Designing a minibinder against the Planctomycetota arginine repressor

The target is the arginine repressor from Planctomycetota: MADPTPRREAICELLKDEDIASQEQLLEHLERRGFQTSQPVLSRDLRALNVAKQAGFYRVGDGERVTPLATLKSLLRSERPVSHFVLLRCEPGAASAVARALEAEGIDGLVGTIAGDDTVLVASETHAASQRVRRRVQELL

The starting binder is: SLDKNGRKVYRVNLEYIDKDGKKETIIIRISKKYYDKFTDEELIDLAKLVAKFEGKDMIPTSIKIIKNN

Predicted complex (target, then binder):
Amino acid sequence: MADPTPRREAICELLKDEDIASQEQLLEHLERRGFQTSQPVLSRDLRALNVAKQAGFYRVGDGERVTPLATLKSLLRSERPVSHFVLLRCEPGAASAVARALEAEGIDGLVGTIAGDDTVLVASETHAASQRVRRRVQELL
Amino acid sequence: SLDKNGRKVYRVNLEYIDKDGKKETIIIRISKKYYDKFTDEELIDLAKLVAKFEGKDMIPTSIKIIKNN
Repeated sequence: MADPTPRREAICELLKDEDIASQEQLLEHLERRGFQTSQPVLSRDLRALNVAKQAGFYRVGDGERVTPLATLKSLLRSERPVSHFVLLRCEPGAASAVARALEAEGIDGLVGTIAGDDTVLVASETHAASQRVRRRVQELL
Repeated sequence: SLDKNGRKVYRVNLEYIDKDGKKETIIIRISKKYYDKFTDEELIDLAKLVAKFEGKDMIPTSIKIIKNN
């Protein structure tokens, strides 16, 4: 049985970049990328990727949308280092949303976030990782 | 590995009562890559630290981990 991983990666990239409304359209895009596949195979791929239509177009997801951190920049107030942590101040009530958006940035070495009401403490694996978190936040302040 | 989702997290909710009687919530999100790195006691200590930074005066015996909904 052929490894579906390269094909499934291509599907994810296509669905990020294109508004695709049918399996037929998706099949055409995949064939142009050199994947010889069929609608039954594609149907299995979409199910494995948890793909569903949203507003008429296919989207890959676990069901939750994450607001990009840059979109939340008006809710950021300050940041400072606390040892290997970054202390991030937010508008009242914004900490959980900001923390979730920061996690979604995919910053290398970010271990996790602790969010209260107006404060996020960002845990990092190394000092260098904490500096990457700080630089990203500073870009938006 | 087929895991393309480096953004998956383990979520832990904690609750505590401050000395004014107000119930407060702390949400901890840990990347799935690191999710085994923390004991419950360590998670509680991190929540206490955030409460301190927010100026909250936590009743120490009130803090607990609650189910993630």

All structures and binding changes described here are computed predictions, not laboratory observations.

Do the binder substitutions N5V, I26K, I27N and I30E leave binding better or worse than in the starting design?

Prediction: Far worse, with no reliable placement on the target. Originally, binder I27 makes a backbone hydrogen bond with target A115, binder I26 and I30 graze the target, and binder N5 has no lasting contact. Making three isoleucines polar may undermine the binder's third strand, which pairs with a target strand.

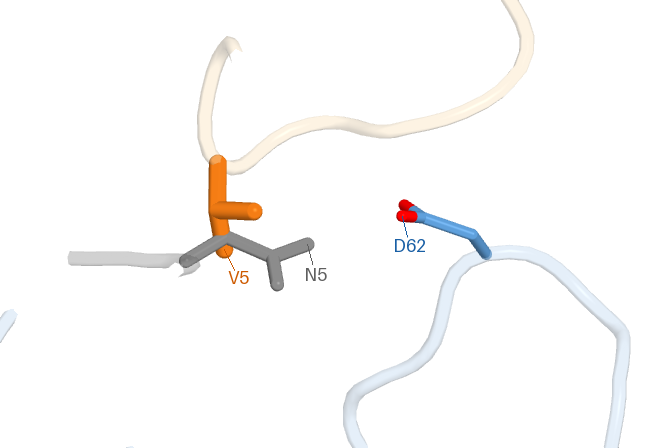
N5V is overlaid on the earlier pose near target D62, with the old side chain gray, the new one orange and target residues blue. Only one of the repeated predictions is pictured each time, with dashes for its possible hydrogen bonds; some don't hold up in repeat predictions, and the text doesn't count them.

Is the combination I27V, I28E and Y34I an upgrade?

Prediction: No, a large downgrade. Binder I28 rests against target I114, which the glutamate only brushes, and position 34 gives up its hydrogen bond to target E125. The strand pairing slips by two residues: binder R29 moves from target T113 to A115, and binder S31 from target V111 to T113. A charge facing a hydrophobic surface may encourage the slip.

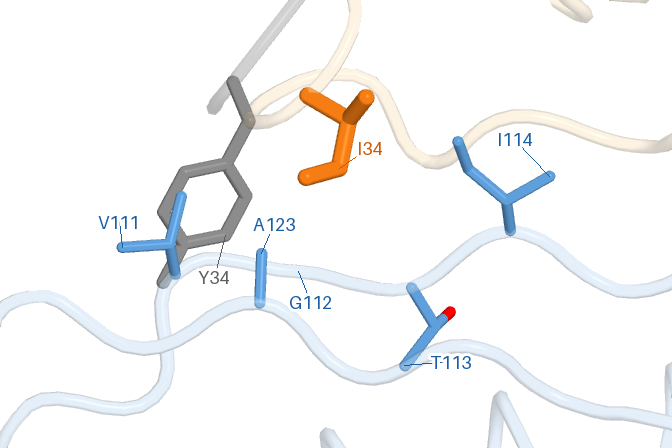
Y34I is shown with target V111, G112, T113 and I114, the old binder overlaid on the new pose.

Are N5M, I27V and I28Q together neutral for binding?

Prediction: No, they are strongly detrimental. Binder Q28 lies against target I114 and A115, but position 27 loses its backbone bond and the strand slips again. Position 5 still has no stable partner. This design shares both I27V and a polar residue 28 with the previous one, so the two cannot separate those causes.

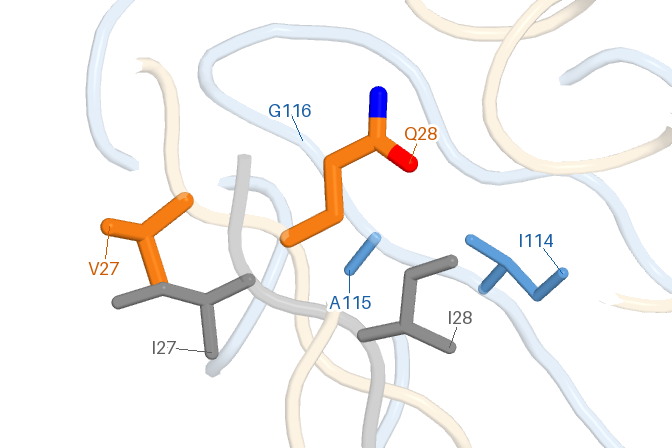
I28Q and I27V appear beside target I114, A115 and G116, the old binder overlaid on the new pose.

After D3Y, I27V and F38Y, does the binder hold the target more tightly or less?

Prediction: Far more tightly, and this design becomes the incumbent, the one to beat. Binder D3 has no lasting contact, whereas Y3 lies against target V66, R100, E103 and A104 and hydrogen-bonds to the R100 backbone. In the adjusted pose, binder R7 forms a salt bridge with target E103. Positions 27 and 38 keep their contacts, so the gain plausibly comes from replacing an acid with a ring near that target glutamate, though no substitution is isolated. V27 evidently permits the original pairing, which casts suspicion on position 28 in the earlier slips.

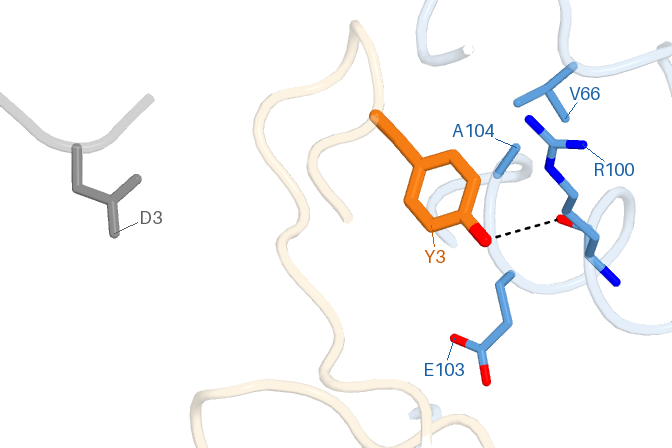
D3Y is shown with target V66, R100, E103 and A104, the old binder overlaid on the new pose.

Would adding I26V, R29D and I30V be an upgrade?

Prediction: No, a steep downgrade. Binder R29 lies along target R100 and E103, and the short, negative aspartate keeps neither contact, perhaps partly through repulsion from E103. The strand slips, bringing binder V30 onto target I114, while binder V26 is out of contact and Y3 loses much of its packing.

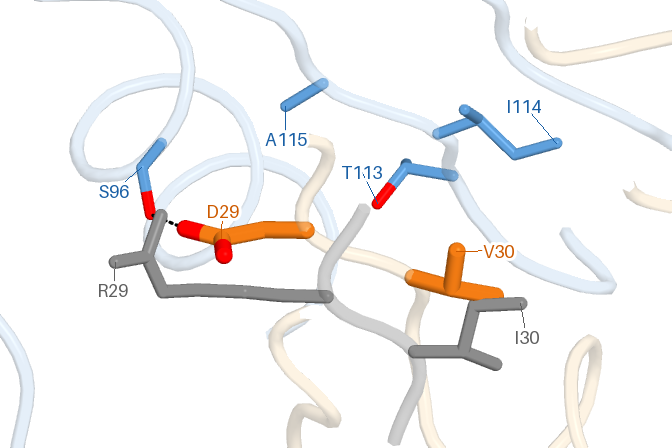
R29D and I30V appear with target S96, T113, I114 and A115, the old binder overlaid on the new pose.

Is a design carrying R7L, S31D, F53Y and E54P neutral as far as binding goes?

Prediction: No, it is severely impaired, and no dependable pose emerges. In the incumbent, binder E54 hydrogen-bonds to the backbone of target D117, D118 and T119, and binder F53 covers target V82 and L87. Proline cannot reproduce those bonds and may distort the binder's second helix, while leucine at 7 cannot form a salt bridge.

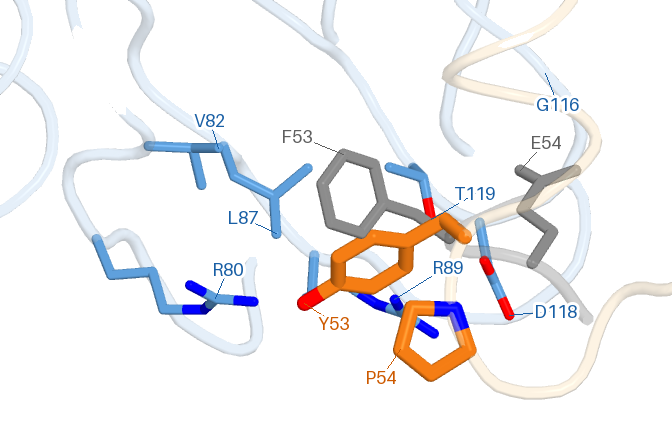
E54P and F53Y are overlaid on the earlier pose near target V82, L87, R89, D118 and T119.

With I30V, Y34Q and E54Q, is binding better or worse than the incumbent's?

Prediction: Much worse, again without a trustworthy pose. The binder loses the Y34 ring that sits against target V111 and E125. Glutamine at 54 is close to glutamate in size but lacks the negative charge that probably suits the target loop's backbone NH groups. Either loss could matter, as could I30V.

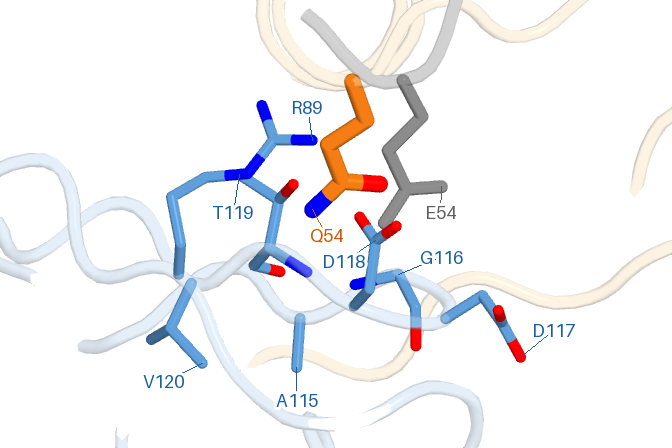
E54Q is overlaid on the earlier pose beside target G116, D117, D118 and T119.

Is the pair L46M and L49M an upgrade?

Prediction: Yes, an upgrade, and both are carried forward. Binder M46 keeps the leucine's contacts with target F85 and I114, while binder M49 retains target L121 and also reaches F85. Longer, flexible methionine may fit this hydrophobic patch more closely, offsetting contacts that binder Y3, N5 and R7 lose as the pose moves.

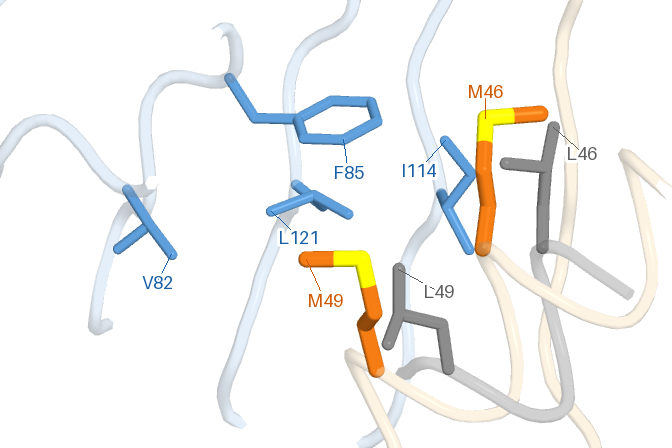
L46M and L49M are shown with target V82, F85, I114 and L121.

Do K4V, K8E, E24N and N68H amount to a neutral change?

Prediction: No, they are beneficial, and all join the incumbent. Binder position 4 trades target E64 for E103 and A104, where a small hydrophobic side chain may sit well. Binder L2 and R29 now engage target E64, the arginine through a salt bridge, and binder N5 bonds to the target A104 backbone. The other substituted positions make no lasting contact, so the interface does not explain any part they play.

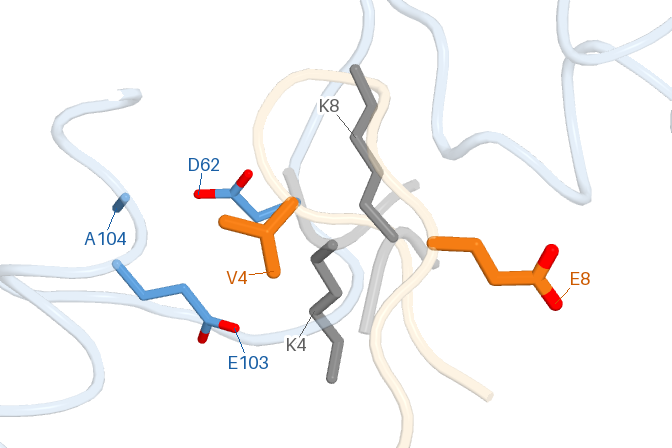
K8E and K4V appear with target D62, E103 and A104, the old binder overlaid on the new pose.

Does binding get better or worse with V9P, I26T, V27T and S31T?

Prediction: Far worse. Binder T31 gains hydrogen bonds to target E103 and T113, but in the slipped pairing: position 27 loses its bond to target A115, and binder L2 and V4 lose their packing. Proline may also disrupt the binder's second strand. New hydrogen bonds need not mean a better interface.

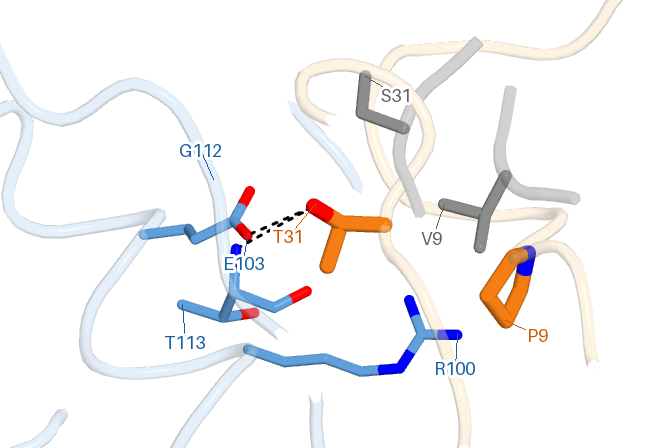
S31T and V9P are shown with target R100, E103, G112 and T113, the old binder overlaid on the new pose.

Are R11E, Y38D and E54Y an upgrade?

Prediction: No, a major downgrade, leaving the binder's placement uncertain. R11E reverses a charge that pairs with target E64, Y38D puts an acid where a ring covers target V111, and E54Y removes the carboxylate that holds the target loop. Each is a plausible cause.

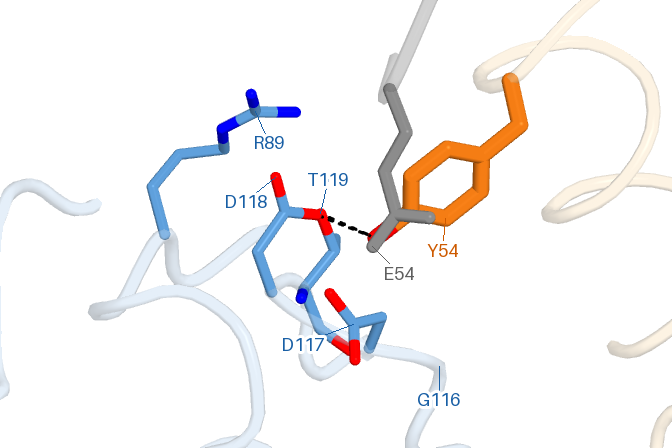
E54Y is shown with target R89, G116, D117, D118 and T119.

Is the effect of I26F, R29E and E54D on binding neutral?

Prediction: No, it is highly detrimental. Reversing the charge at binder position 29 removes salt bridges to target E64 and E103, and the backbone bond to target T113 goes too. Binder D54 keeps the loop hydrogen bonds but sits near the negative charge of target D117 as well as D118. New packing by binder F26 on target G116 and D117 apparently cannot compensate.

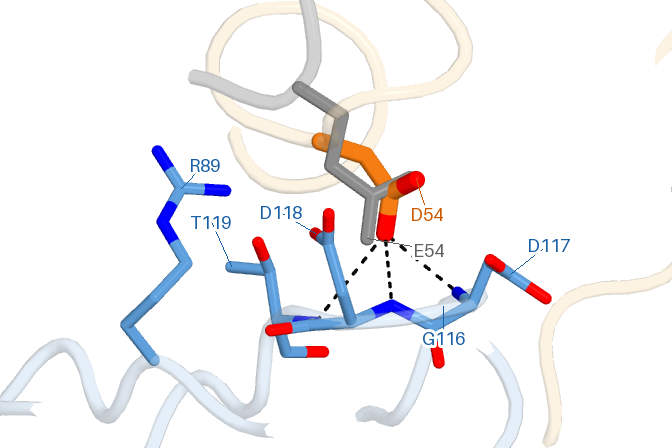
E54D appears beside target R89, G116, D117, D118 and T119.

Do Y3T, V4S, G6V and Y34D leave the binder better or worse at holding the target?

Prediction: Much worse. Binder positions 3 and 4 let go of target L49, E103 and A104, although binder V6 finds target G61. Binder D34 loses the tyrosine's hold on target V111 and E125 and ends up near target E103, a like charge, as the strand slips. Small polar side chains seem poor replacements for this packing.

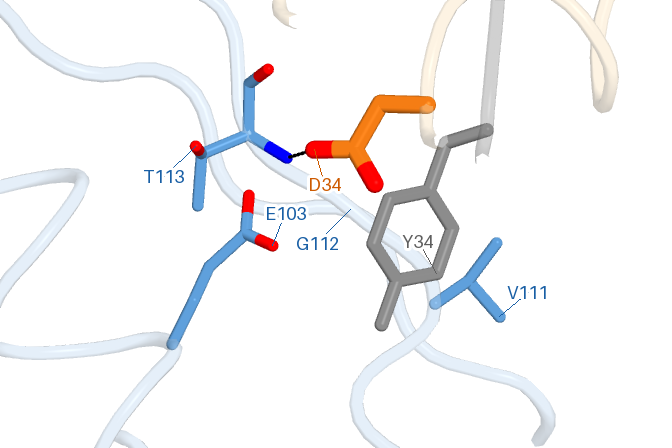
Y34D is shown with target E103, V111, G112 and T113, the old binder overlaid on the new pose.

Is a design with V9I, V27I, I28A and Y38F an upgrade?

Prediction: No, a downgrade. Binder positions 9, 27 and 38 keep their contacts, but A28 only skims target I114, and binder V50 loses target L121. Alanine probably leaves the hydrophobic interface underfilled, though the accompanying substitutions may contribute.

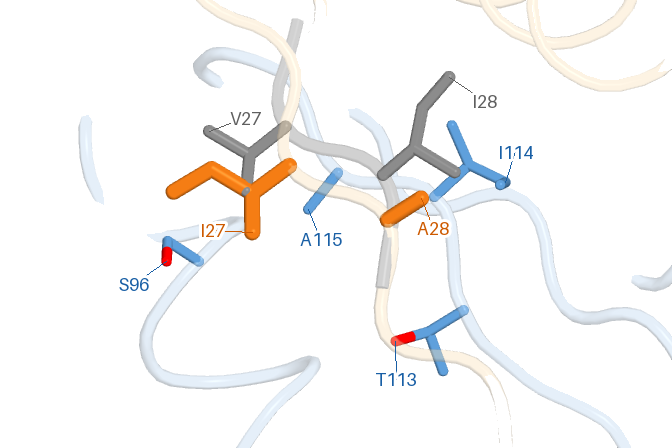
V27I and I28A appear with target S96, T113, I114 and A115.

Are V27A, R29G and K32Y neutral for binding?

Prediction: No, they are very detrimental. Glycine removes the salt bridges of binder R29, position 27 loses its bond to target A115, and the pairing slips. Binder Y32, like the lysine, finds no stable partner. Alanine and especially glycine are weak strand formers, which may compound the lost charge.

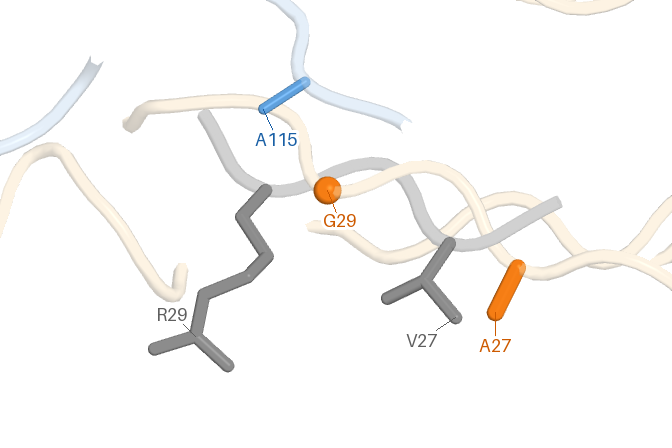
R29G and V27A are shown near target A115, the old binder overlaid on the new pose.

Is binding better or worse after Y3D, M49L and E54D?

Prediction: Far worse. Binder D3 brings a negative charge close to target E103, and leucine at binder position 49 no longer reaches target F85. Both reverse substitutions from earlier gains. Binder D54 again preserves the loop hydrogen bonds, so its share of the loss is unclear.

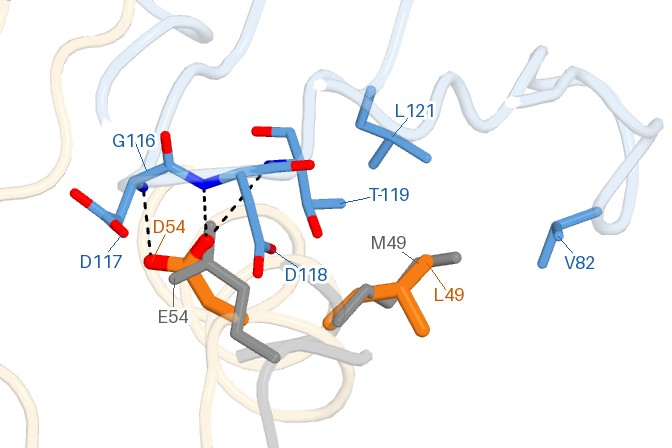
E54D and M49L appear with target V82, D117, D118, T119 and L121, the old binder overlaid on the new pose.

Would R11H, R29Y, I30R and M49F be an upgrade?

Prediction: No, a downgrade. Binder Y29 preserves the backbone bond to target T113 and lies against target R100 and E103, but the salt bridges from positions 11 and 29 disappear. Binder F49 exchanges target F85 for V82, and binder R30 stays marginal. The intact pairing may explain why this loss is smaller than in the other designs that replace R29.

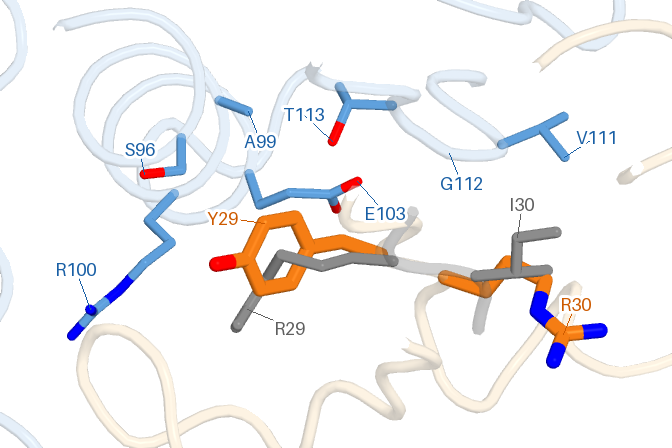
R29Y and I30R are shown with target A99, R100, E103, V111 and T113.

Which design comes out best overall?

Prediction: The one carrying D3Y, K4V, K8E, E24N, I27V, F38Y, L46M, L49M and N68H. It is expected to bind far better than the start, and its interface is modelled with confidence: SLYVNGREVYRVNLEYIDKDGKKNTIVIRISKKYYDKYTDEELIDMAKMVAKFEGKDMIPTSIKIIKHN

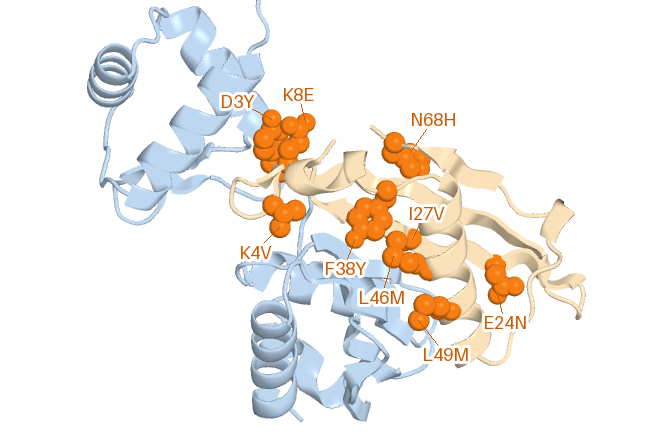
The final complex has the target in pale blue and the binder in pale orange, with side chains that differ from the start as orange spheres.

What does this target want from a binder?

The predictions favor a binder strand whose positions 27, 29 and 31 pair with the backbone of target A115, T113 and V111, with valine or isoleucine at 27. Beside it, they favor hydrophobic cover for target V82, F85, L87, I114 and L121, supplied by binder I28, M46, M49, V50 and F53. Aromatic rings at binder 34 and 38 cover target V111, with Y34 also hydrogen-bonding to target E125.

Around this core, the favored binder has arginines at 11 and 29 facing target E64, with R29 also reaching target E103, and uncharged packing residues such as tyrosine and valine at 3 and 4. Glutamate at binder 54 holds the backbone of target D117 to T119 despite the nearby negative charge.

Because substitutions come in groups, these individual preferences remain inferences. The predictions argue against acids at binder 3, 29, 34 or 38, a polar or very small residue at 28, replacing E54, and combinations that let the strand slip out of its pairing.